# Fitting a nanobody to an anti-sigma factor antagonist

A site that is greasy in one place and polar in the next asks two things of a binder: cover the hydrocarbon, and find partners for any polar groups cut off from water. The target here, an anti-sigma factor antagonist from the Bacteroidota/Chlorobiota group, posed that problem, with leucines and isoleucines on its helices beside serines and accessible backbone.

Target sequence: MLTIDHISDGVIRLSGRFDAAQADMAMKELENVSDDTTLDFEELAYISSMGLGILIKTHKQLQEKGKVMRIINVNKHIKDVFRFTSLDKIFKIE

Starting nanobody (VHH): QVQLVESGGGLVQPGRSLRLSCAASGYTLSDSIVAWYRQAPGKQRELVASIITPDYKGYADSVKGRFTISRDNGKNTVYLQMNSLKPEDTAVYYCNVIQDNYWGQGTQVTVSS

Predicted starting complex, target first:
């Protein structure tokens, strides 16, 4: 199960498992971002192919508006997923 | 029990084509990140191609324009179409599910005149 919480202005926490079962909800939540956004992955354990696709889409949408998507607190597993897919070269991961 | 089985390898002359298949059982590939790696004798394993979504695929510079990765969810299979093969493409090719680190046993591709 995935939960998405707006913690503070421009900071969104994703918690749980970001998989295809959660995609419709996640897309609706993330399509509304329009300014610089920080995604907090502290509680995110897993991301699937569909989850990555949604992050790529969100990144492109913000980039087209001249805005930045940042990702913080990424665990080792997801960091490896980003590295193996070369998304660490596209996403701003801190 | 998860099993990835690569097939389609063989001995071919330079300039010819091969299509590799990675079929999964006990695991559904449709929501997976799948990659093809290759390893030549005495060299480190290197990433060849990856597929996240139909609209997001990656390729090593050495194979861009010659190799194409694709997925058929109905057959639970990922393909690597390898065109214009060169001797330097000679290697064992492995498919890998990145998220869960599942590997097949590999299929040998040999490109030699």
């Amino acid at each position: 199960m995935l939960t998405i919480d707006h913690i503070s202005d421009g900071v969104i926490r994703l918690s749980g498992r970001f998989d295809a079962a959660q995609a419709d909800m996640a897309m609706k939540e993330l399509e509304n971002v329009s300014d610089d956004t920080t995604l907090d992955f502290e509680e995110l354990a897993y991301i699937s192919s569909m989850g990555l696709g949604i992050l790529i889409k969100t990144h492109k949408q913000l980039q087209e508006k001249g805005k930045v998507m940042r990702i913080i607190n990424v665990n080792k597993h997801i960091k490896d997923v980003f590295r193996f897919t070369s998304l660490d070269k596209i996403f701003k991961i801190e | 029990q998860v099993q990835l089985v690569e097939s389609g390898g063989g001995l071919v002359q330079p300039g010819r084509s091969l299509r590799l298949s990675c079929a999964a059982s006990g695991y559904t590939l449709s929501d997976s990140i799948v990659a093809w790696y290759r390893q030549a004798p005495g060299k480190q394993r290197e990433l060849v191609a990856s597929i996240i979504t139909p609209d997001y695929k990656g390729y090593a510079d050495s194979v861009k324009g010659r190799f194409t990765i694709s997925r058929d969810n109905g057959k639970n299979t990922v393909y690597l179409q390898m065109n214009s093969l060169k001797p330097e493409d000679t290697a064992v090719y492995y498919c890998n599910v990145i998220q869960d680190n599942y590997w097949g046993q590999g299929t040998q591709v040999t490109v030699s005149s």

Each mutant was made from the parent, meaning the best design up to that point. All structures and effects came from comparing computer predictions, and none was measured. Residues are numbered sequentially along each chain, without an antibody scheme.

## Q99R

Introduced into the starting design, Q99R produced a large loss in predicted binding. Q99, in the nanobody's CDR3 loop, had rested against target Y46. Arginine is longer and positively charged, and either change may have been unwelcome, but the mutant had no reliable pose from which to tell.

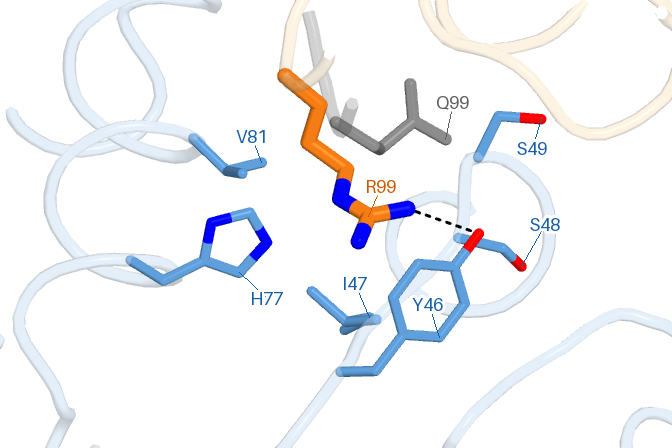
Q99R, with the old side chain in gray, the new one in orange, and target residues including Y46, H77 and V81 in blue. Each close-up shows one of several predicted models, with close polar atoms joined by dashes; the text follows the consensus of the predictions, so the two can differ.

## Y56L

The Y56L variant was dropped, as it was predicted to bind far worse. In CDR2, Y56 had lain against target I56 and L87. Leucine is hydrophobic too, yet the complex could no longer be modelled with confidence, suggesting that this patch needed more than a greasy partner.

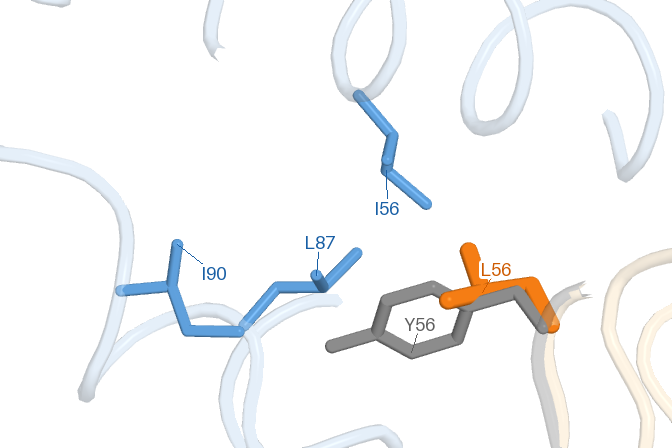
Y56L laid onto the parent's pose, beside target I56, L87 and I90.

## I52S

Due to I52S, the predicted interaction was severely undermined. The binder's I52, also in CDR2, had touched target S49, L52, T85 and L87 while its backbone hydrogen-bonded to S49. No dependable pose emerged with serine, which was probably too small and polar to cover that largely hydrophobic surface.

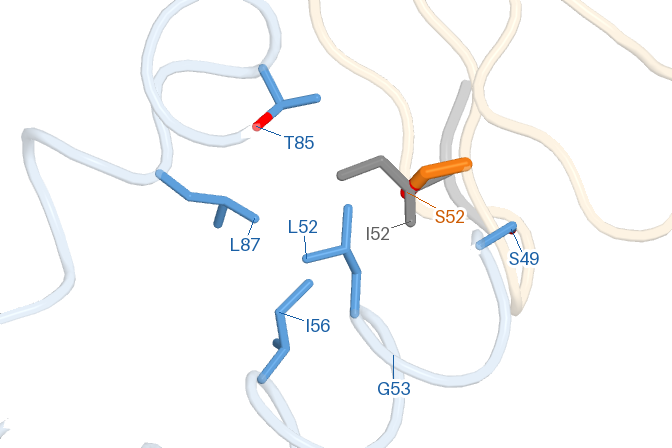
I52S laid onto the parent's pose, near target S49, L52, T85 and L87.

## I52L

Placed in the parent, I52L caused a steep fall in computed binding. Leucine matches isoleucine in size and greasiness, yet the packing around target L52 and T85 gave way to an uncertain pose. Shape was the likely issue: isoleucine branches at the beta carbon, next to the backbone, and leucine one carbon farther out.

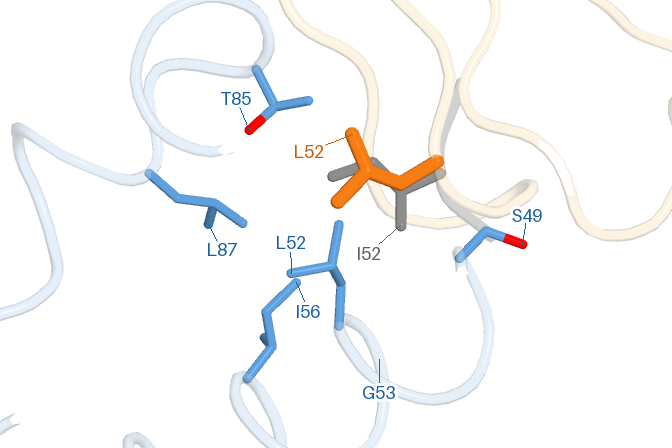
I52L among target S49, L52, T85 and L87.

## D31E

The D31E variant was discarded, with far weaker predicted binding. In CDR1, D31 had hydrogen-bonded to target S48 and to the backbone of A20 and M50, while its own backbone paired with that of S49. Glutamate kept the charge but left the pose unresolved. Its extra carbon plausibly pushed the carboxylate out of line with those partners.

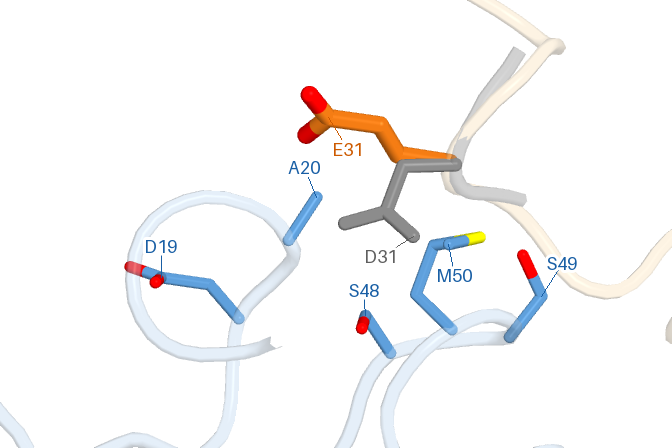
D31E with target D19, A20, S48, S49 and M50.

## Y56K

With Y56K, the modelled interaction was badly weakened. The ring that had covered target I56 and L87 became a flexible chain with a charged tip, presumably a poor match for those hydrocarbon side chains. The nanobody could not be placed reliably, and the starting design remained the parent.

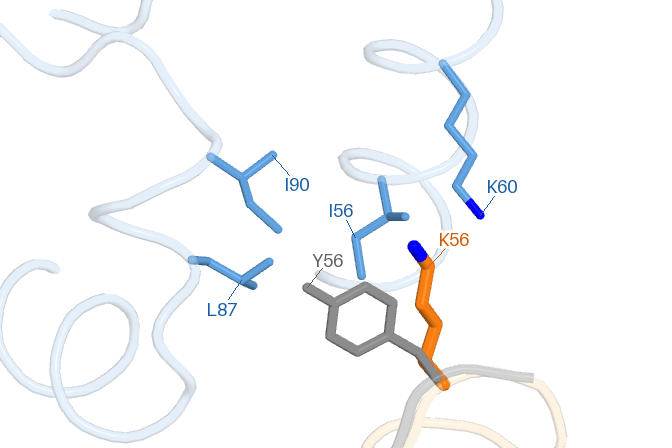
Y56K laid onto the parent's pose, near target I56, K60, L87 and I90.

## T53I

Introduced into the parent, T53I produced a gain in predicted binding and was carried forward. The CDR2 threonine had only grazed target S49 and G53, whereas isoleucine settled against G53. A glycine in a helix leaves a shallow, exposed surface, and the larger nonpolar side chain probably covered it better.

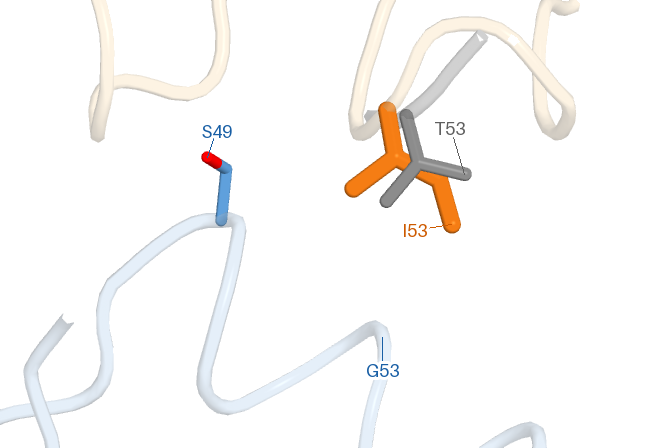
T53I beside target S49 and G53.

## Y56F

The Y56F variant brought no real gain or loss in predicted binding, so the parent kept tyrosine. Phenylalanine preserved the packing against target I56 and L87 and also reached I90. Set beside the leucine and lysine results, this suggested that the aromatic ring mattered, while the hydroxyl added little in this parent.

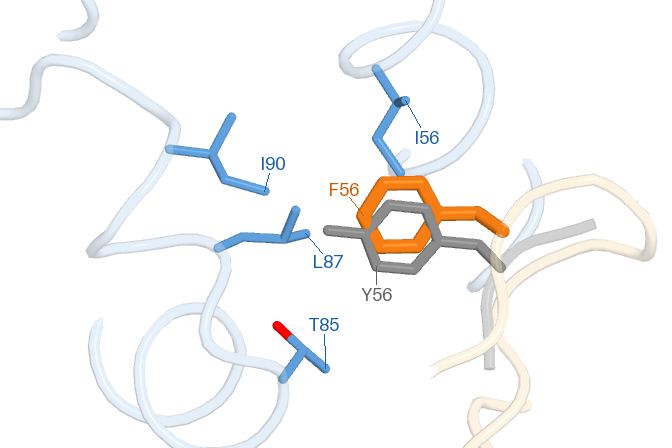
Y56F with target I56, T85, L87 and I90.

## D31W

Due to D31W, the computed interaction was sharply undermined, and no trustworthy pose remained. Tryptophan has no equivalent of the carboxylate that had engaged target S48 and the backbone of A20 and M50. Its bulk may also have been hard to accommodate in that polar spot.

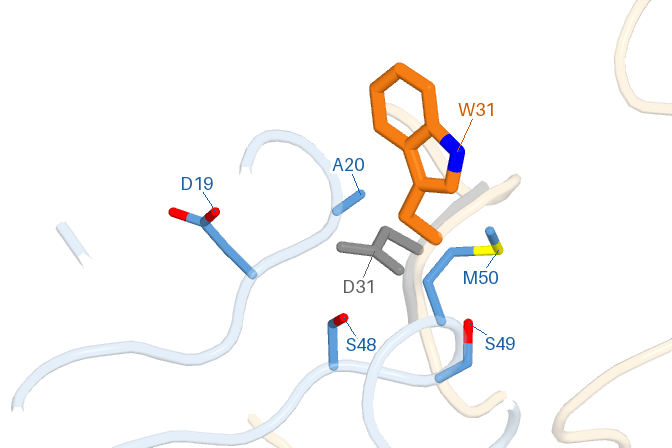
D31W near target A20, S48, S49 and M50.

## I52V

Added to the parent carrying T53I, I52V improved predicted binding and was retained. Valine gave up target L87 but kept the contacts with S49, L52 and T85, including the backbone hydrogen bond to S49. Meanwhile, the binder's Y56 gained packing against target T85 and a hydrogen bond to its backbone.

Unlike serine or leucine, valine shares isoleucine's beta branch. It may have preserved the fit near the backbone while, being one carbon smaller, making room for Y56.

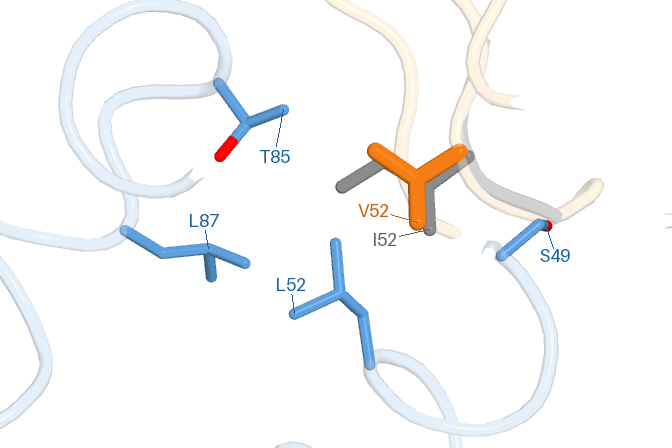
I52V among target S49, L52, T85 and L87.

## D31F

The D31F variant was set aside, as it was expected to bind far worse. Phenylalanine leaned on target A20 and M50, and its backbone still bonded to S49, but aspartate's side-chain hydrogen bonds were gone. In CDR2, V52 also lost its backbone bond to target S49, and Y56 its packing against T85. Hydrophobic contact apparently could not replace the polar network.

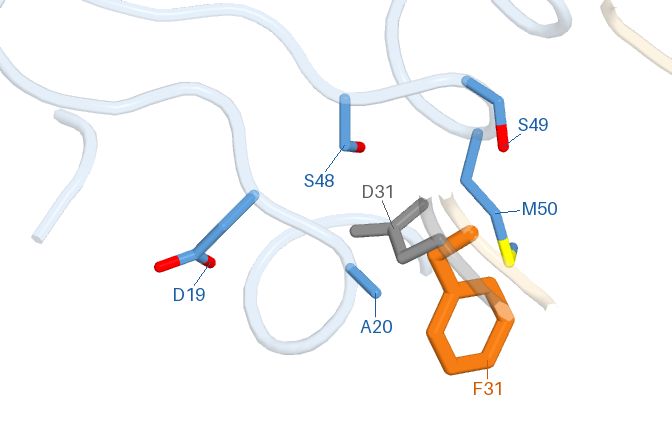
D31F beside target A20, S48, S49 and M50.

## D31V

With D31V, the predicted interaction was greatly weakened, and the nanobody's placement became uncertain. Valine is close to aspartate in size, but its side chain cannot hydrogen-bond to target S48 or the nearby backbone. Excess bulk alone was therefore unlikely to explain the losses at this position.

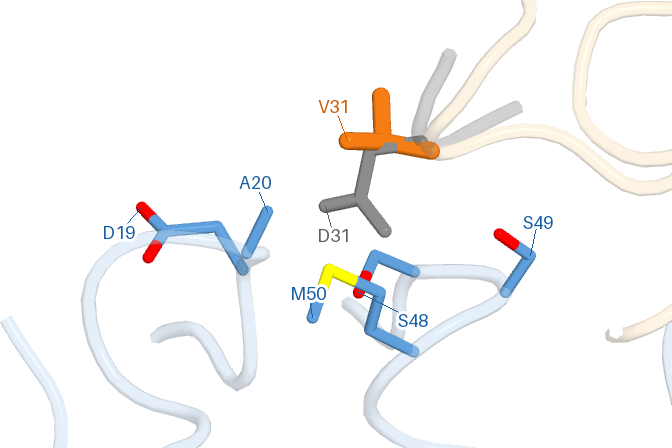
D31V with target A20, S48, S49 and M50.

## Y56I

Introduced into the parent, Y56I produced a large loss in modelled binding. By now the binder's tyrosine touched target I56, T85, L87 and I90 and hydrogen-bonded to the T85 backbone. Isoleucine yielded no convincing pose. It could not make that bond and, like leucine, probably lacked the reach and flat face of a ring.

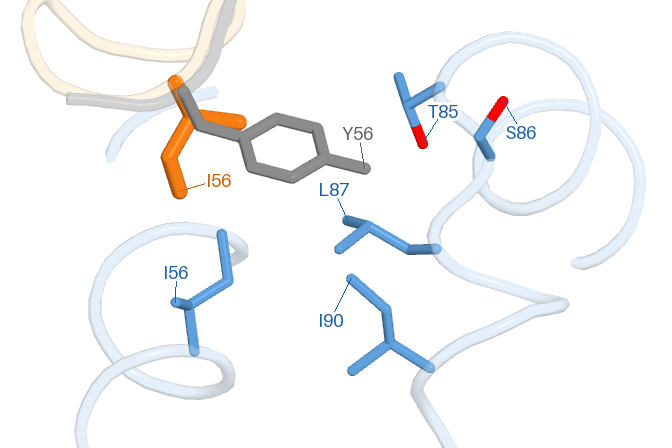
Y56I laid onto the parent's pose, near target I56, T85, L87 and I90.

## G58R

The G58R variant was a keeper, predicted to bind better. Glycine at this CDR2 position had made no consistent contact with the target, and arginine only brushed T85 and I90. Such light contact did not explain the gain, although replacing a flexible glycine may have steadied the binder's backbone.

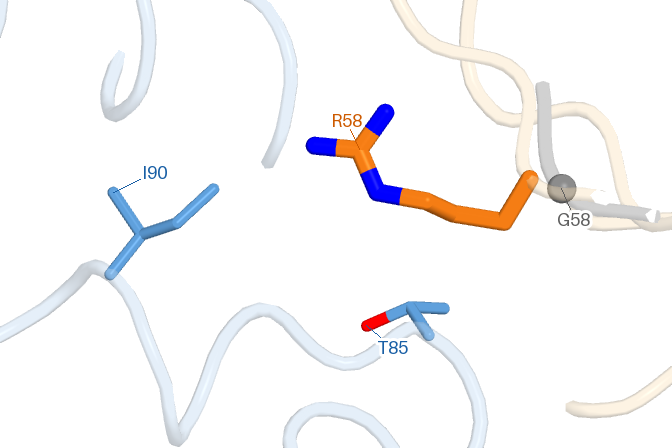
G58R beside target T85 and I90.

## S32A

Due to S32A, the predicted interaction was reinforced, and the edit joined I52V/T53I/G58R in the parent. Serine and alanine alike just skimmed target S49, so the changes lay elsewhere. The binder's I33 gained target S48 and lost T85, while D31 stopped packing against S48 but kept its hydrogen bond there. In CDR3, D100 gained packing and a hydrogen bond with target Y46. Removing the CDR1 hydroxyl perhaps let the nanobody sit a little differently.

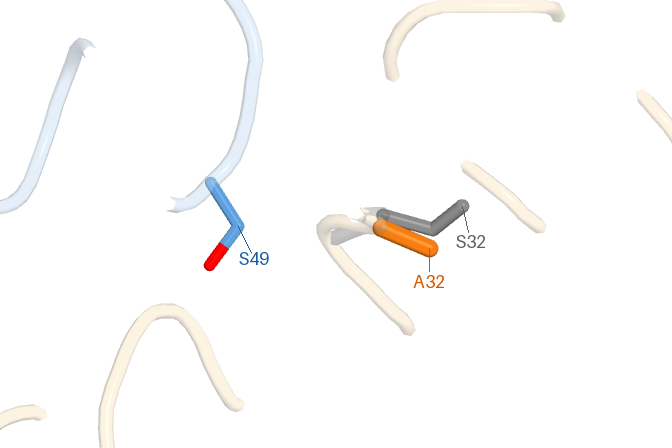
S32A next to target S49.

## D31G

Placed in that parent, D31G caused a steep drop in predicted binding. Glycine still engaged target S49 through its backbone, and the binder's S30 and A32 added backbone bonds to the same residue, while I33 traded target S48 for T85. However, aspartate's side-chain bonds vanished, the binder's I98 left target V81, and Q99 lost a backbone bond to target H77. The new backbone contacts seemed a poor substitute for a well-placed carboxylate.

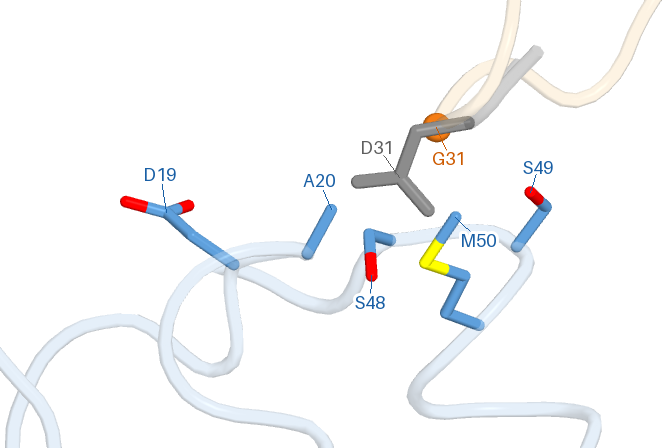
D31G with target A20, S48, S49 and M50.

## Y56A

The Y56A variant was rejected, with far poorer computed binding and no settled pose. A methyl group presumably could not span target I56, T85, L87 and I90 as tyrosine had, and it offered no hydrogen bond to T85. This matched the other nonaromatic replacements at the position.

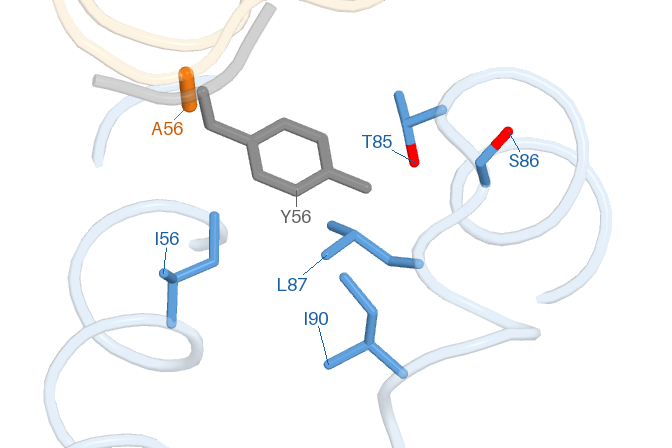
Y56A laid onto the parent's pose, near target I56, T85, L87 and I90.

## S32A/I52V/T53I/G58R

The best design overall carried S32A/I52V/T53I/G58R and was predicted to bind far better than the starting nanobody. Its interface was modelled with confidence, and in it the binder's R58 rested against target S86.

Final sequence: QVQLVESGGGLVQPGRSLRLSCAASGYTLSDAIVAWYRQAPGKQRELVASIVIPDYKRYADSVKGRFTISRDNGKNTVYLQMNSLKPEDTAVYYCNVIQDNYWGQGTQVTVSS

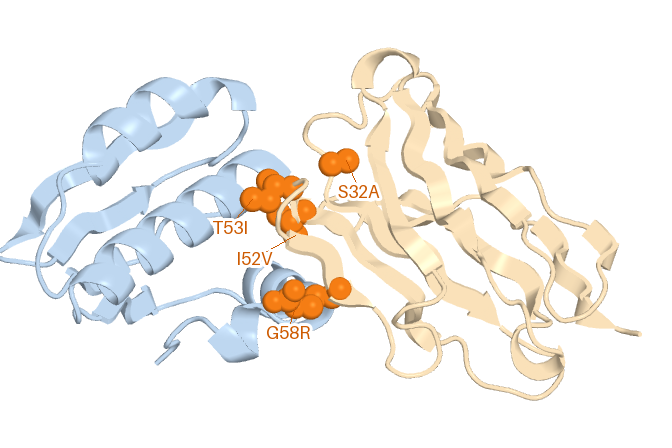
The final complex, with the target in pale blue, the binder in pale orange, and the side chains changed by S32A/I52V/T53I/G58R as orange spheres.

## What this target wants from a binder

The predictions favored aspartate at binder position 31, bonded to target S48 and the backbone of A20 and M50. A longer acid, aromatic rings, valine and glycine all fared far worse, which pointed to a need for both the chemistry and the length of that side chain.

On the hydrophobic side, they favored an aromatic ring at binder position 56, over target I56, L87 and I90. Aliphatic residues and lysine were the choices to avoid. Phenylalanine matched tyrosine, but was tried only before the hydrogen bond to T85 appeared. Binder position 52 did best with a beta-branched hydrophobic residue, valine ahead of isoleucine, and poorly with serine or leucine. At 53, isoleucine was preferred to threonine against target G53.

Alanine at binder position 32 and arginine at 58 improved predicted binding with little direct contact, so residues at the margins deserved attention too. The rest of the interface came from the binder's I33 against target S48, S49 and L52, I98 against V81 and F84, and Q99 and D100 against Y46. Of these, only Q99 was edited, and the predictions strongly favored keeping it over arginine.